Minibinder design against penicillin-insensitive murein endopeptidase

The target was penicillin-insensitive murein endopeptidase from Pseudomonadota.

Target sequence: MSTEWAIEDDDKCPDPLRPRPTKDSRGFFMLPQAPMDSGYYVYGDLYKKPAKGAYQYAHPAMMTAIFRVALEWQARDNRRIGIGDISLPGGRETPDHDSHRSGLEVDVRPLRKDGLELPVFWWDAEYDKEGTEKLIELFRTFAPVVYILFNGPDIPFVRKAKKHDHHFHVKLRG

Starting binder sequence: SPEEEAEYDRFMIPLARVNIPKLEKLLREAEAAPDKDQDLIQQVKDALKEQREMLASLLRKERAR

Folding the sequences together gives this model.
Amino acid sequence: MSTEWAIEDDDKCPDPLRPRPTKDSRGFFMLPQAPMDSGYYVYGDLYKKPAKGAYQYAHPAMMTAIFRVALEWQARDNRRIGIGDISLPGGRETPDHDSHRSGLEVDVRPLRKDGLELPVFWWDAEYDKEGTEKLIELFRTFAPVVYILFNGPDIPFVRKAKKHDHHFHVKLRG
Amino acid sequence: SPEEEAEYDRFMIPLARVNIPKLEKLLREAEAAPDKDQDLIQQVKDALKEQREMLASLLRKERAR
């Protein structure tokens, strides 16, 4: 109900029959799927968004972090934050990921200079290094970050890791 | 699903084909710079190796379909 309230017209009351957010066996919820004016959008792999947010179940600390960082980002920048994979329901493994089970890890897109909500690699002309650095700093400032993985050159306080060229990976303390 | 995996692979092949020349150009520029940044040069080499390996793997998978 609360997420649907955030996207409602000023003059309308929430429909009390709207479905409640889905909870998994761990008690974790799916990230709200880009509510209006939230400051973030959701994406899947490079060109697919997760259908119904299936790969976006978050530990409560991750949920809080995403909302806080998106709020802080909105105060500073007109672009939205691209939020990718977090975890599957129940923390299931996938063949393609060594992590993303605890709900305390999230993939985030680097910013583009053109503001389009599309993939970008750190070697693309469209890659906005300064914007990406600012976003990373907001995570470090407003969330209990253990580490951030990203291959973008000359970004402070990130670690290099294979296949982190078009997203950064944030790990939080529980 | 196998269908989703195949669709993703077919999307990634053209992306790798675009990325490899971009990285080759970036490497040439970085190596030609008068004040060479050895960390950048190594990062570009690593990225290029990864894109080439990914493309080769994707092409093998696609031929097997």

All structures and binding effects here are computed predictions, not measurements.

1. The complex between the target and the M12I, L23Y variant was predicted to be less tight than that of the starting design. Both edits lay in the binder's first helix. Met12 had rested against target Leu46, and Leu23 against target Trp123. The variant sat in a different orientation, with Ile12 on target Pro119 and Tyr23 against target Phe121, Trp123 and Asp124, hydrogen bonding to the last. The tyrosine's wider reach thus came as part of a rearranged interface, and neither edit could be blamed alone. The starting design remained the working design.

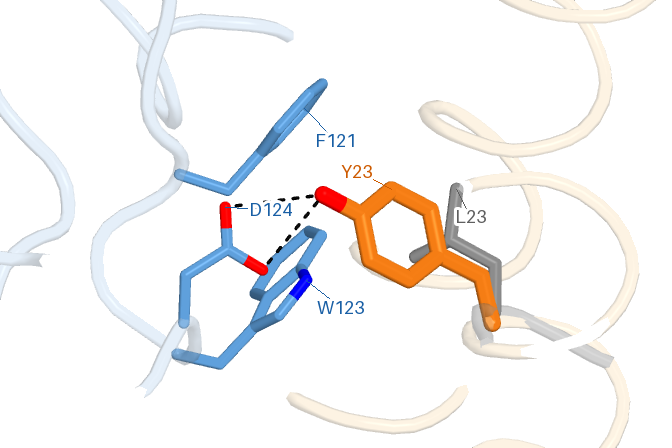
L23Y near target Phe121, Trp123 and Asp124, with the old binder laid onto the new pose, the old side chain in gray, the new one in orange and target residues in blue. Here and below, any dashes link polar atoms that lie close in one sampled model; some don't hold up in repeat predictions, and the text doesn't count them.

2. If tested, the E7R, E50R variant was expected to come out far behind the working design. Binder Glu7, in the first helix, had made a salt bridge with target Lys48 and a backbone hydrogen bond to target Tyr47. Binder Glu50, in the second helix, had sat near the like charge of target Asp165. The variant could not be placed reliably on the target. Arginine at 50 might have seemed a good partner for Asp165, but target Lys162 and Lys163 were also nearby, so either new arginine may have met repulsion from a lysine.

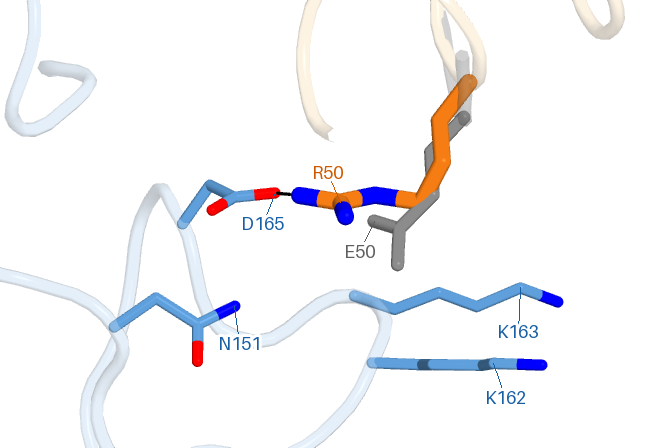
E50R with target Asn151, Lys162, Lys163 and Asp165.

3. For the L23F variant, the prediction came down to this: it bound the target far worse than the working design. Binder Leu23 had been part of a cluster around target Trp123, together with binder Asn19, Lys22, Leu26, Ala47 and Gln51. With phenylalanine there, no dependable binding mode emerged. Since the side chain stayed hydrophobic, the likely problem was shape, with a rigid ring fitting poorly where the smaller, branched leucine had sat.

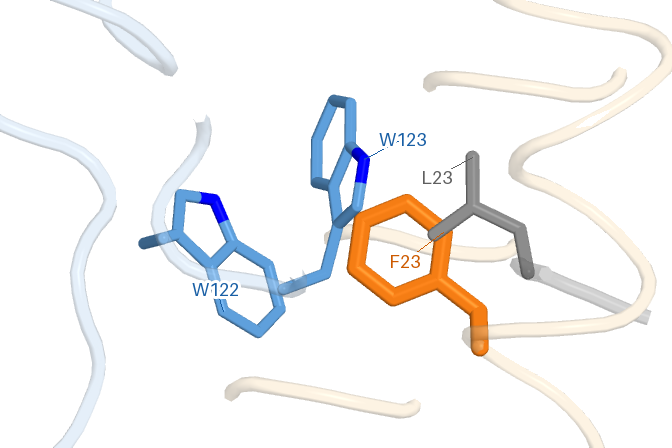
L23F with target Trp122 and Trp123.

4. With F11I and L40R, affinity for the target was predicted to decrease from that of the working design. Binder Phe11, in the first helix, had lain across target Leu46 and Tyr47, whereas the shorter Ile11 reached only Tyr47. In the second helix, Arg40 kept the contact that Leu40 had made with target Pro153. Reduced nonpolar coverage at position 11 was a plausible cause, though a charged side chain against the proline may also have carried a cost.

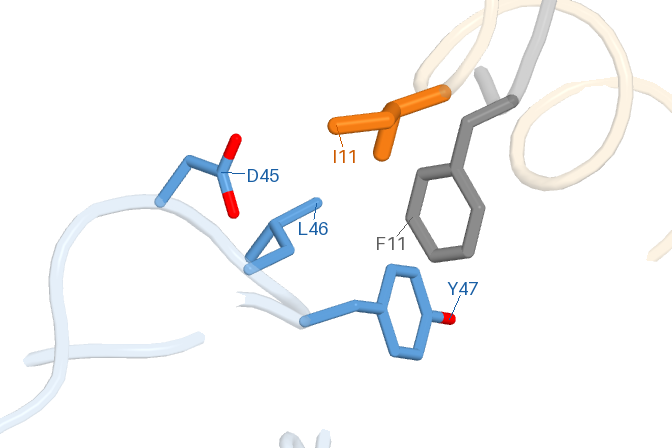
F11I with target Asp45, Leu46 and Tyr47.

5. When E7Q and Q43P were introduced, the computed verdict for binding was essentially no change. Binder Gln7 kept neither of Glu7's links to target Tyr47 and Lys48. In the second helix, Gln43 had touched target Trp122 and Lys160 and hydrogen bonded to the backbone of target Asn151. Pro43 instead lay against target Trp122 and Pro153, while binder Asp39 came near the like charge of target Asp154. A compact residue at 43 may have offset the losses at 7, or both edits may have mattered little. Neither was carried forward.

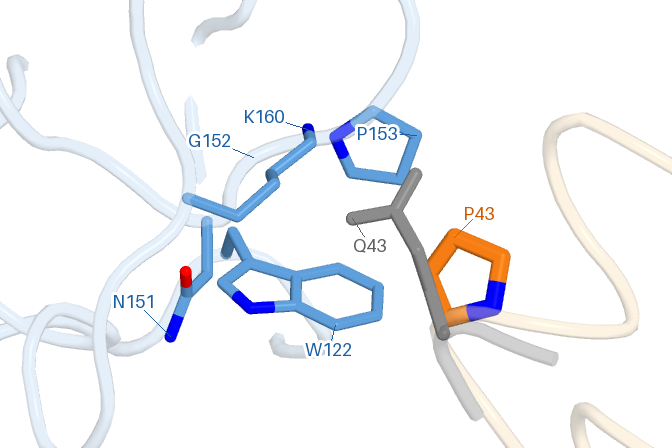
Q43P with target Trp122, Asn151, Gly152, Pro153 and Lys160.

6. Modeling suggested that, upon L15A and K22R, the binder lost a great deal of affinity relative to the working design. Both positions were in the first helix. Leu15 had met target Phe121, a hydrophobic contact that the small alanine did not maintain. Lys22 had lain along target Trp123 while forming a salt bridge with target Asp124; Arg22 paired with target Asp124 and Glu126 but left the tryptophan. Binder Phe11 also lost target Tyr47, and binder Gln43 lost target Lys160. The added charge pair apparently could not make up for the lost packing.

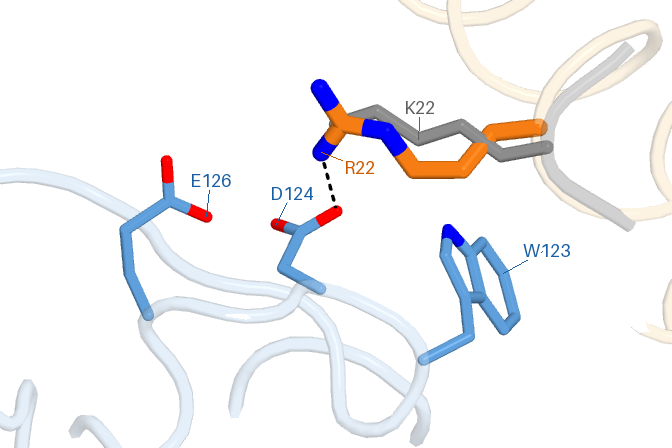
K22R with target Trp123, Asp124 and Glu126.

7. The complex between the target and the K22Y variant was modeled as far weaker than that of the working design. No trustworthy placement was found, so the tyrosine's contacts were unknown. An aromatic ring could in principle stack on target Trp123, but it lacks the positive charge that had paired binder Lys22 with target Asp124. The missing charge, the added bulk or both probably accounted for the drop.

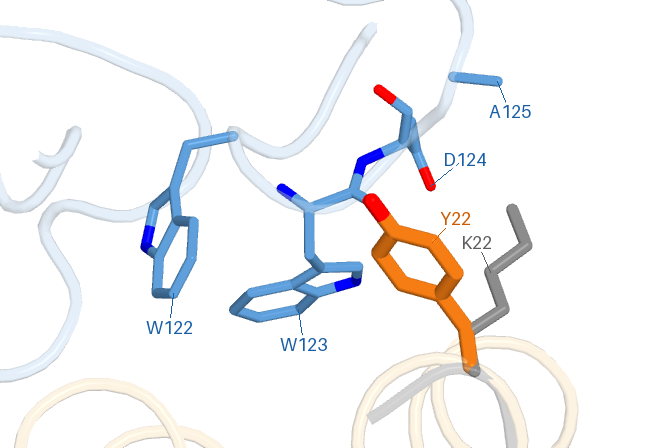
K22Y, with the variant laid onto the earlier design's pose beside target Trp122, Trp123, Asp124 and Ala125.

8. Tested alone, K22R was expected to finish far behind the working design. Binder Arg22 kept the salt bridge with target Asp124 but again gave up target Trp123, and further along the helix binder Phe11 and Met12 both came away from target Leu46. This seemingly conservative edit was therefore damaging even without L15A. Charge was evidently not enough, and lysine's slim chain may have fitted along the tryptophan in a way that arginine, with its broad guanidinium group, could not.

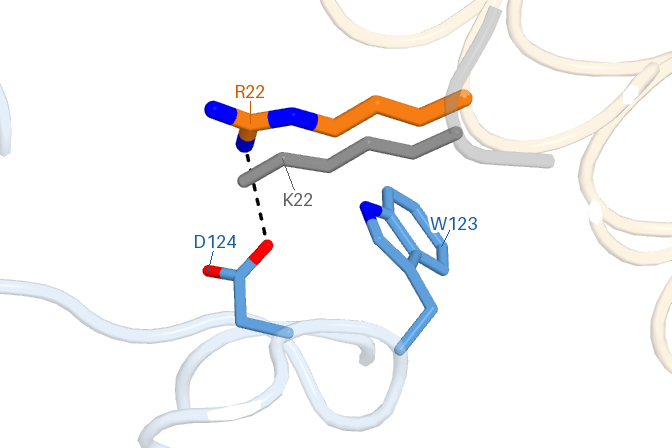
K22R with target Trp123 and Asp124.

9. The upshot for the L23Y, L40M variant was much worse predicted binding than for the working design. Binder Leu23 and Leu40 had covered target Trp123 and Pro153 respectively, and the modeled complex was too uncertain to show what their replacements did. The result agreed with the earlier signs that an aromatic ring did not suit position 23, although the share due to L40M could not be separated.

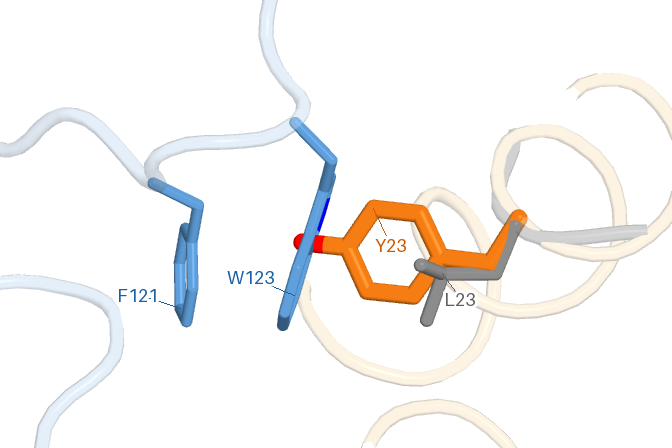
L23Y, with the variant laid onto the earlier design's pose beside target Phe121 and Trp123.

10. In the case of E7M with L23M, affinity was expected to fall sharply from that of the working design. Here too the binder found no well-defined position. Methionine at binder position 7 removed the charge that had paired with target Lys48, and at 23 it put a flexible, unbranched chain in place of the leucine against target Trp123. Because Glu7 had been replaced without net loss in variant 5, suspicion leaned toward L23M, but neither edit was isolated.

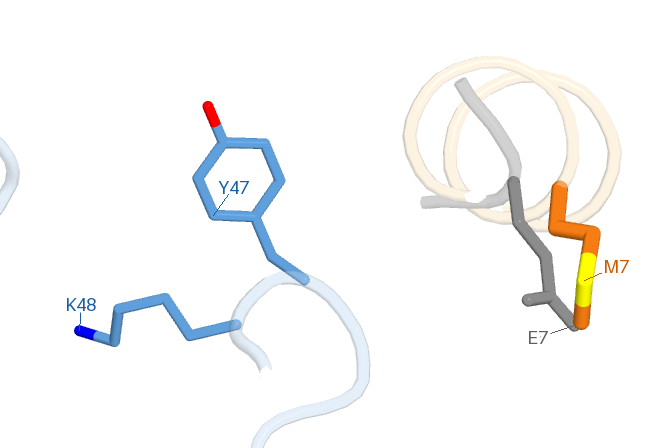
E7M with target Tyr47 and Lys48.

11. Once P21A and S57A were introduced, the predicted verdict for binding was improvement. Neither binder position, 21 in the first helix or 57 in the second, touched the target consistently before or after, and binder Gln43 actually lost its contact with target Lys160. The contacts therefore did not explain the gain. Alanine favors helices more than serine and far more than proline, so the edits may have steadied the fold, including the stretch that presented Asn19, Lys22 and Leu23 to target Trp123. This variant became the working design.

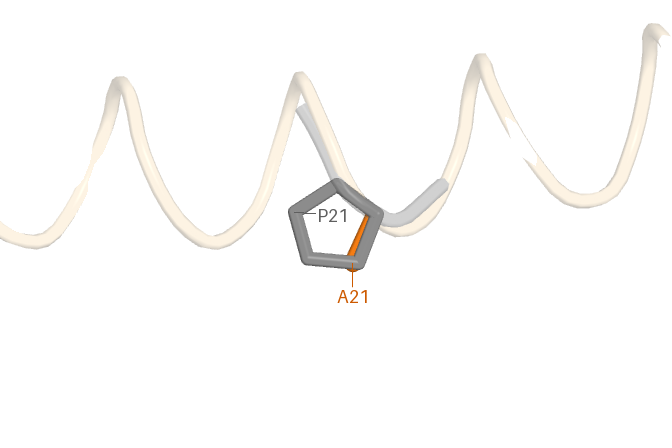
P21A, with no target residue close enough to be drawn.

12. Modeling indicated that, upon Q43S, the new working design gained affinity for the target. In that design, binder Gln43 had held only its hydrogen bond to the backbone of target Asn151. Ser43 nestled against target Trp122 and Pro153 and hydrogen bonded to target Lys160. Nearby, binder Asp39 gained contact with target Pro153 and a hydrogen bond to the backbone of target Asp154. Further off, binder Glu7 picked up its salt bridge with target Lys48 again, while binder Asn19 lost a contact with target Phe121. The small polar side chain probably let the second helix settle closer to the target's loop. Q43S joined P21A and S57A in the working design.

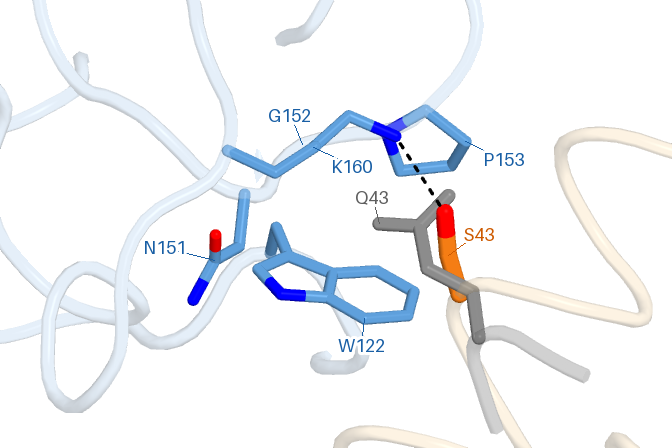
Q43S with target Trp122, Asn151, Gly152, Pro153 and Lys160.

13. The complex between the target and the E7A, E50K variant was predicted to be far less tight than that of the working design. Binder Glu7 had leaned on and hydrogen bonded to target Tyr47 while pairing with target Lys48; Ala7 made no lasting contact. Binder Glu50 had lain against target Lys162 and Lys163, with a hydrogen bond to the latter's backbone. The variant docked differently, with Lys50 bonding to the backbone of target Val42. Both glutamates may have helped to orient the binder through target lysines, even though Glu50 sat close to target Asp165.

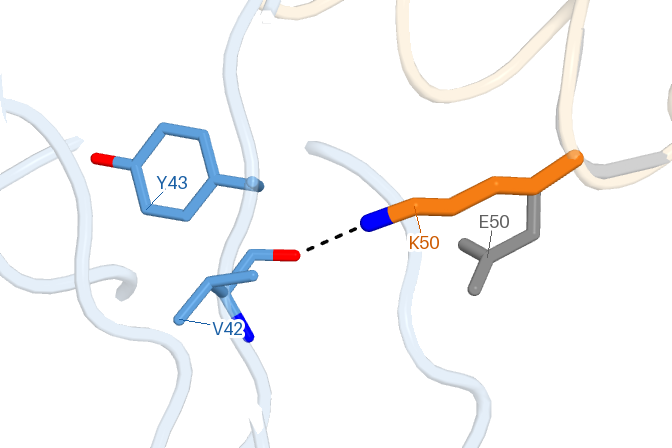
E50K near target Val42 and Tyr43, with the old binder laid onto the new pose.

14. If put to the test, the S43L, E50Q variant was expected to trail the working design by a wide margin. The binder moved to another surface. Position 43 left target Trp122, Pro153 and Lys160 for target Met30 and Pro32, and position 50 left target Lys162 and Lys163 for target Phe29 and Pro60. Leucine could not make serine's side-chain hydrogen bond and may have been too large for its niche, while glutamine removed a charge beside the lysines. Either edit could have driven the move.

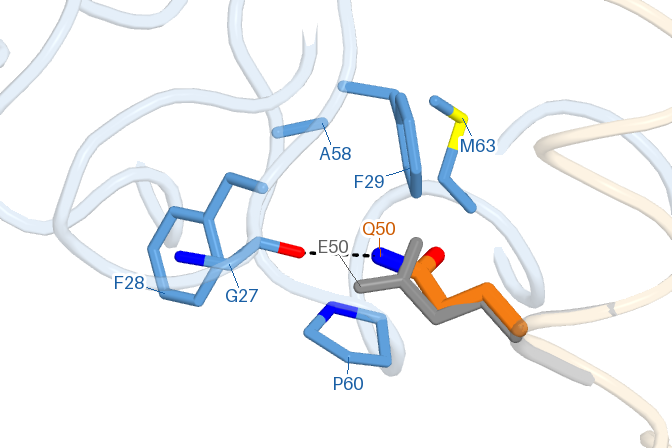
E50Q near target Phe29, Pro60 and their neighbors, with the old binder laid onto the new pose.

15. For the F11M variant, the prediction was straightforward: it bound the target worse than the working design. Like isoleucine earlier, binder Met11 kept target Tyr47 but lost target Leu46. Its neighbors loosened too, as binder Glu7 no longer rested on Tyr47 or paired with target Lys48, and binder Tyr8 left target Asp45. This single edit suggested that hydrophobicity alone was insufficient, and that the flat phenyl ring helped to seat this end of the first helix.

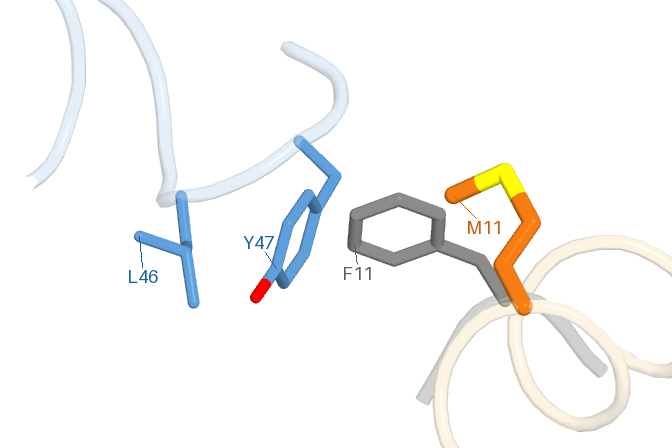
F11M with target Leu46 and Tyr47.

16. With E4D, predicted affinity for the target stayed about where it was. Binder position 4, near the start of the first helix, had no persistent target contact as either glutamate or aspartate. Binder Tyr8 lost its contact with target Asp45 at no evident cost. Shortening a side chain outside the interface while keeping its charge seemed to matter little, and the edit was not kept.

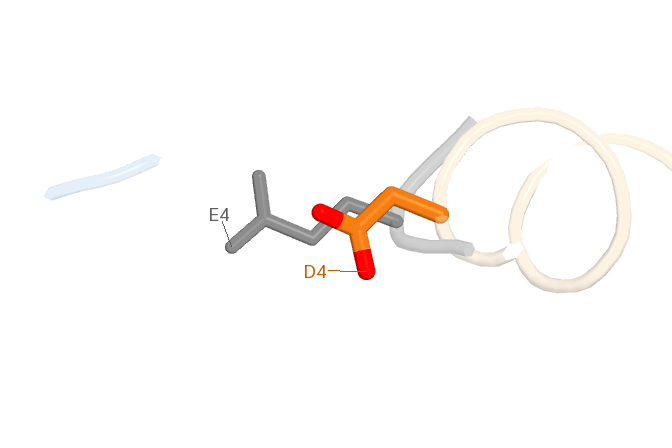
E4D, with no target residue near enough to be drawn.

The best design overall was variant 12, which carried P21A, Q43S and S57A. It was predicted to bind far better than the starting design, and its interface was modeled with confidence.

Final binder sequence: SPEEEAEYDRFMIPLARVNIAKLEKLLREAEAAPDKDQDLIQSVKDALKEQREMLAALLRKERAR

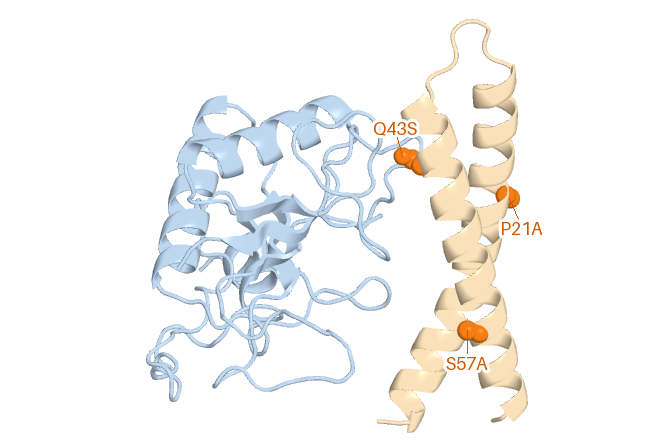
The whole final complex, with the target in pale blue, the binder in pale orange and the side chains that differ from the start as orange spheres.

Against this target, the predictions favored two helices laid across a set of loops and centered on target Trp123, which was surrounded by binder Asn19, Lys22, Leu23, Leu26, Ala47 and Gln51. Single edits supported lysine at 22, touching the tryptophan while pairing with target Asp124, and leucine at 23. They also supported phenylalanine at 11, spanning target Leu46 and Tyr47, and a small hydrogen-bonding serine at 43, beside target Trp122, Pro153 and Lys160. Paired edits gave less direct support to leucines at 15 and 40, on target Phe121 and Pro153, to glutamates at 7 and 50, near target lysines, and to helix-friendly alanines at 21 and 57, outside the interface.

The predictions disfavored aromatic rings at binder position 23, arginine or tyrosine at 22, and isoleucine or methionine at 11. In paired edits, they also went against a positive charge at 50 and leucine at 43. Keeping a residue's charge or hydrophobicity did not guarantee keeping predicted affinity, so side-chain shape appeared to matter alongside chemistry.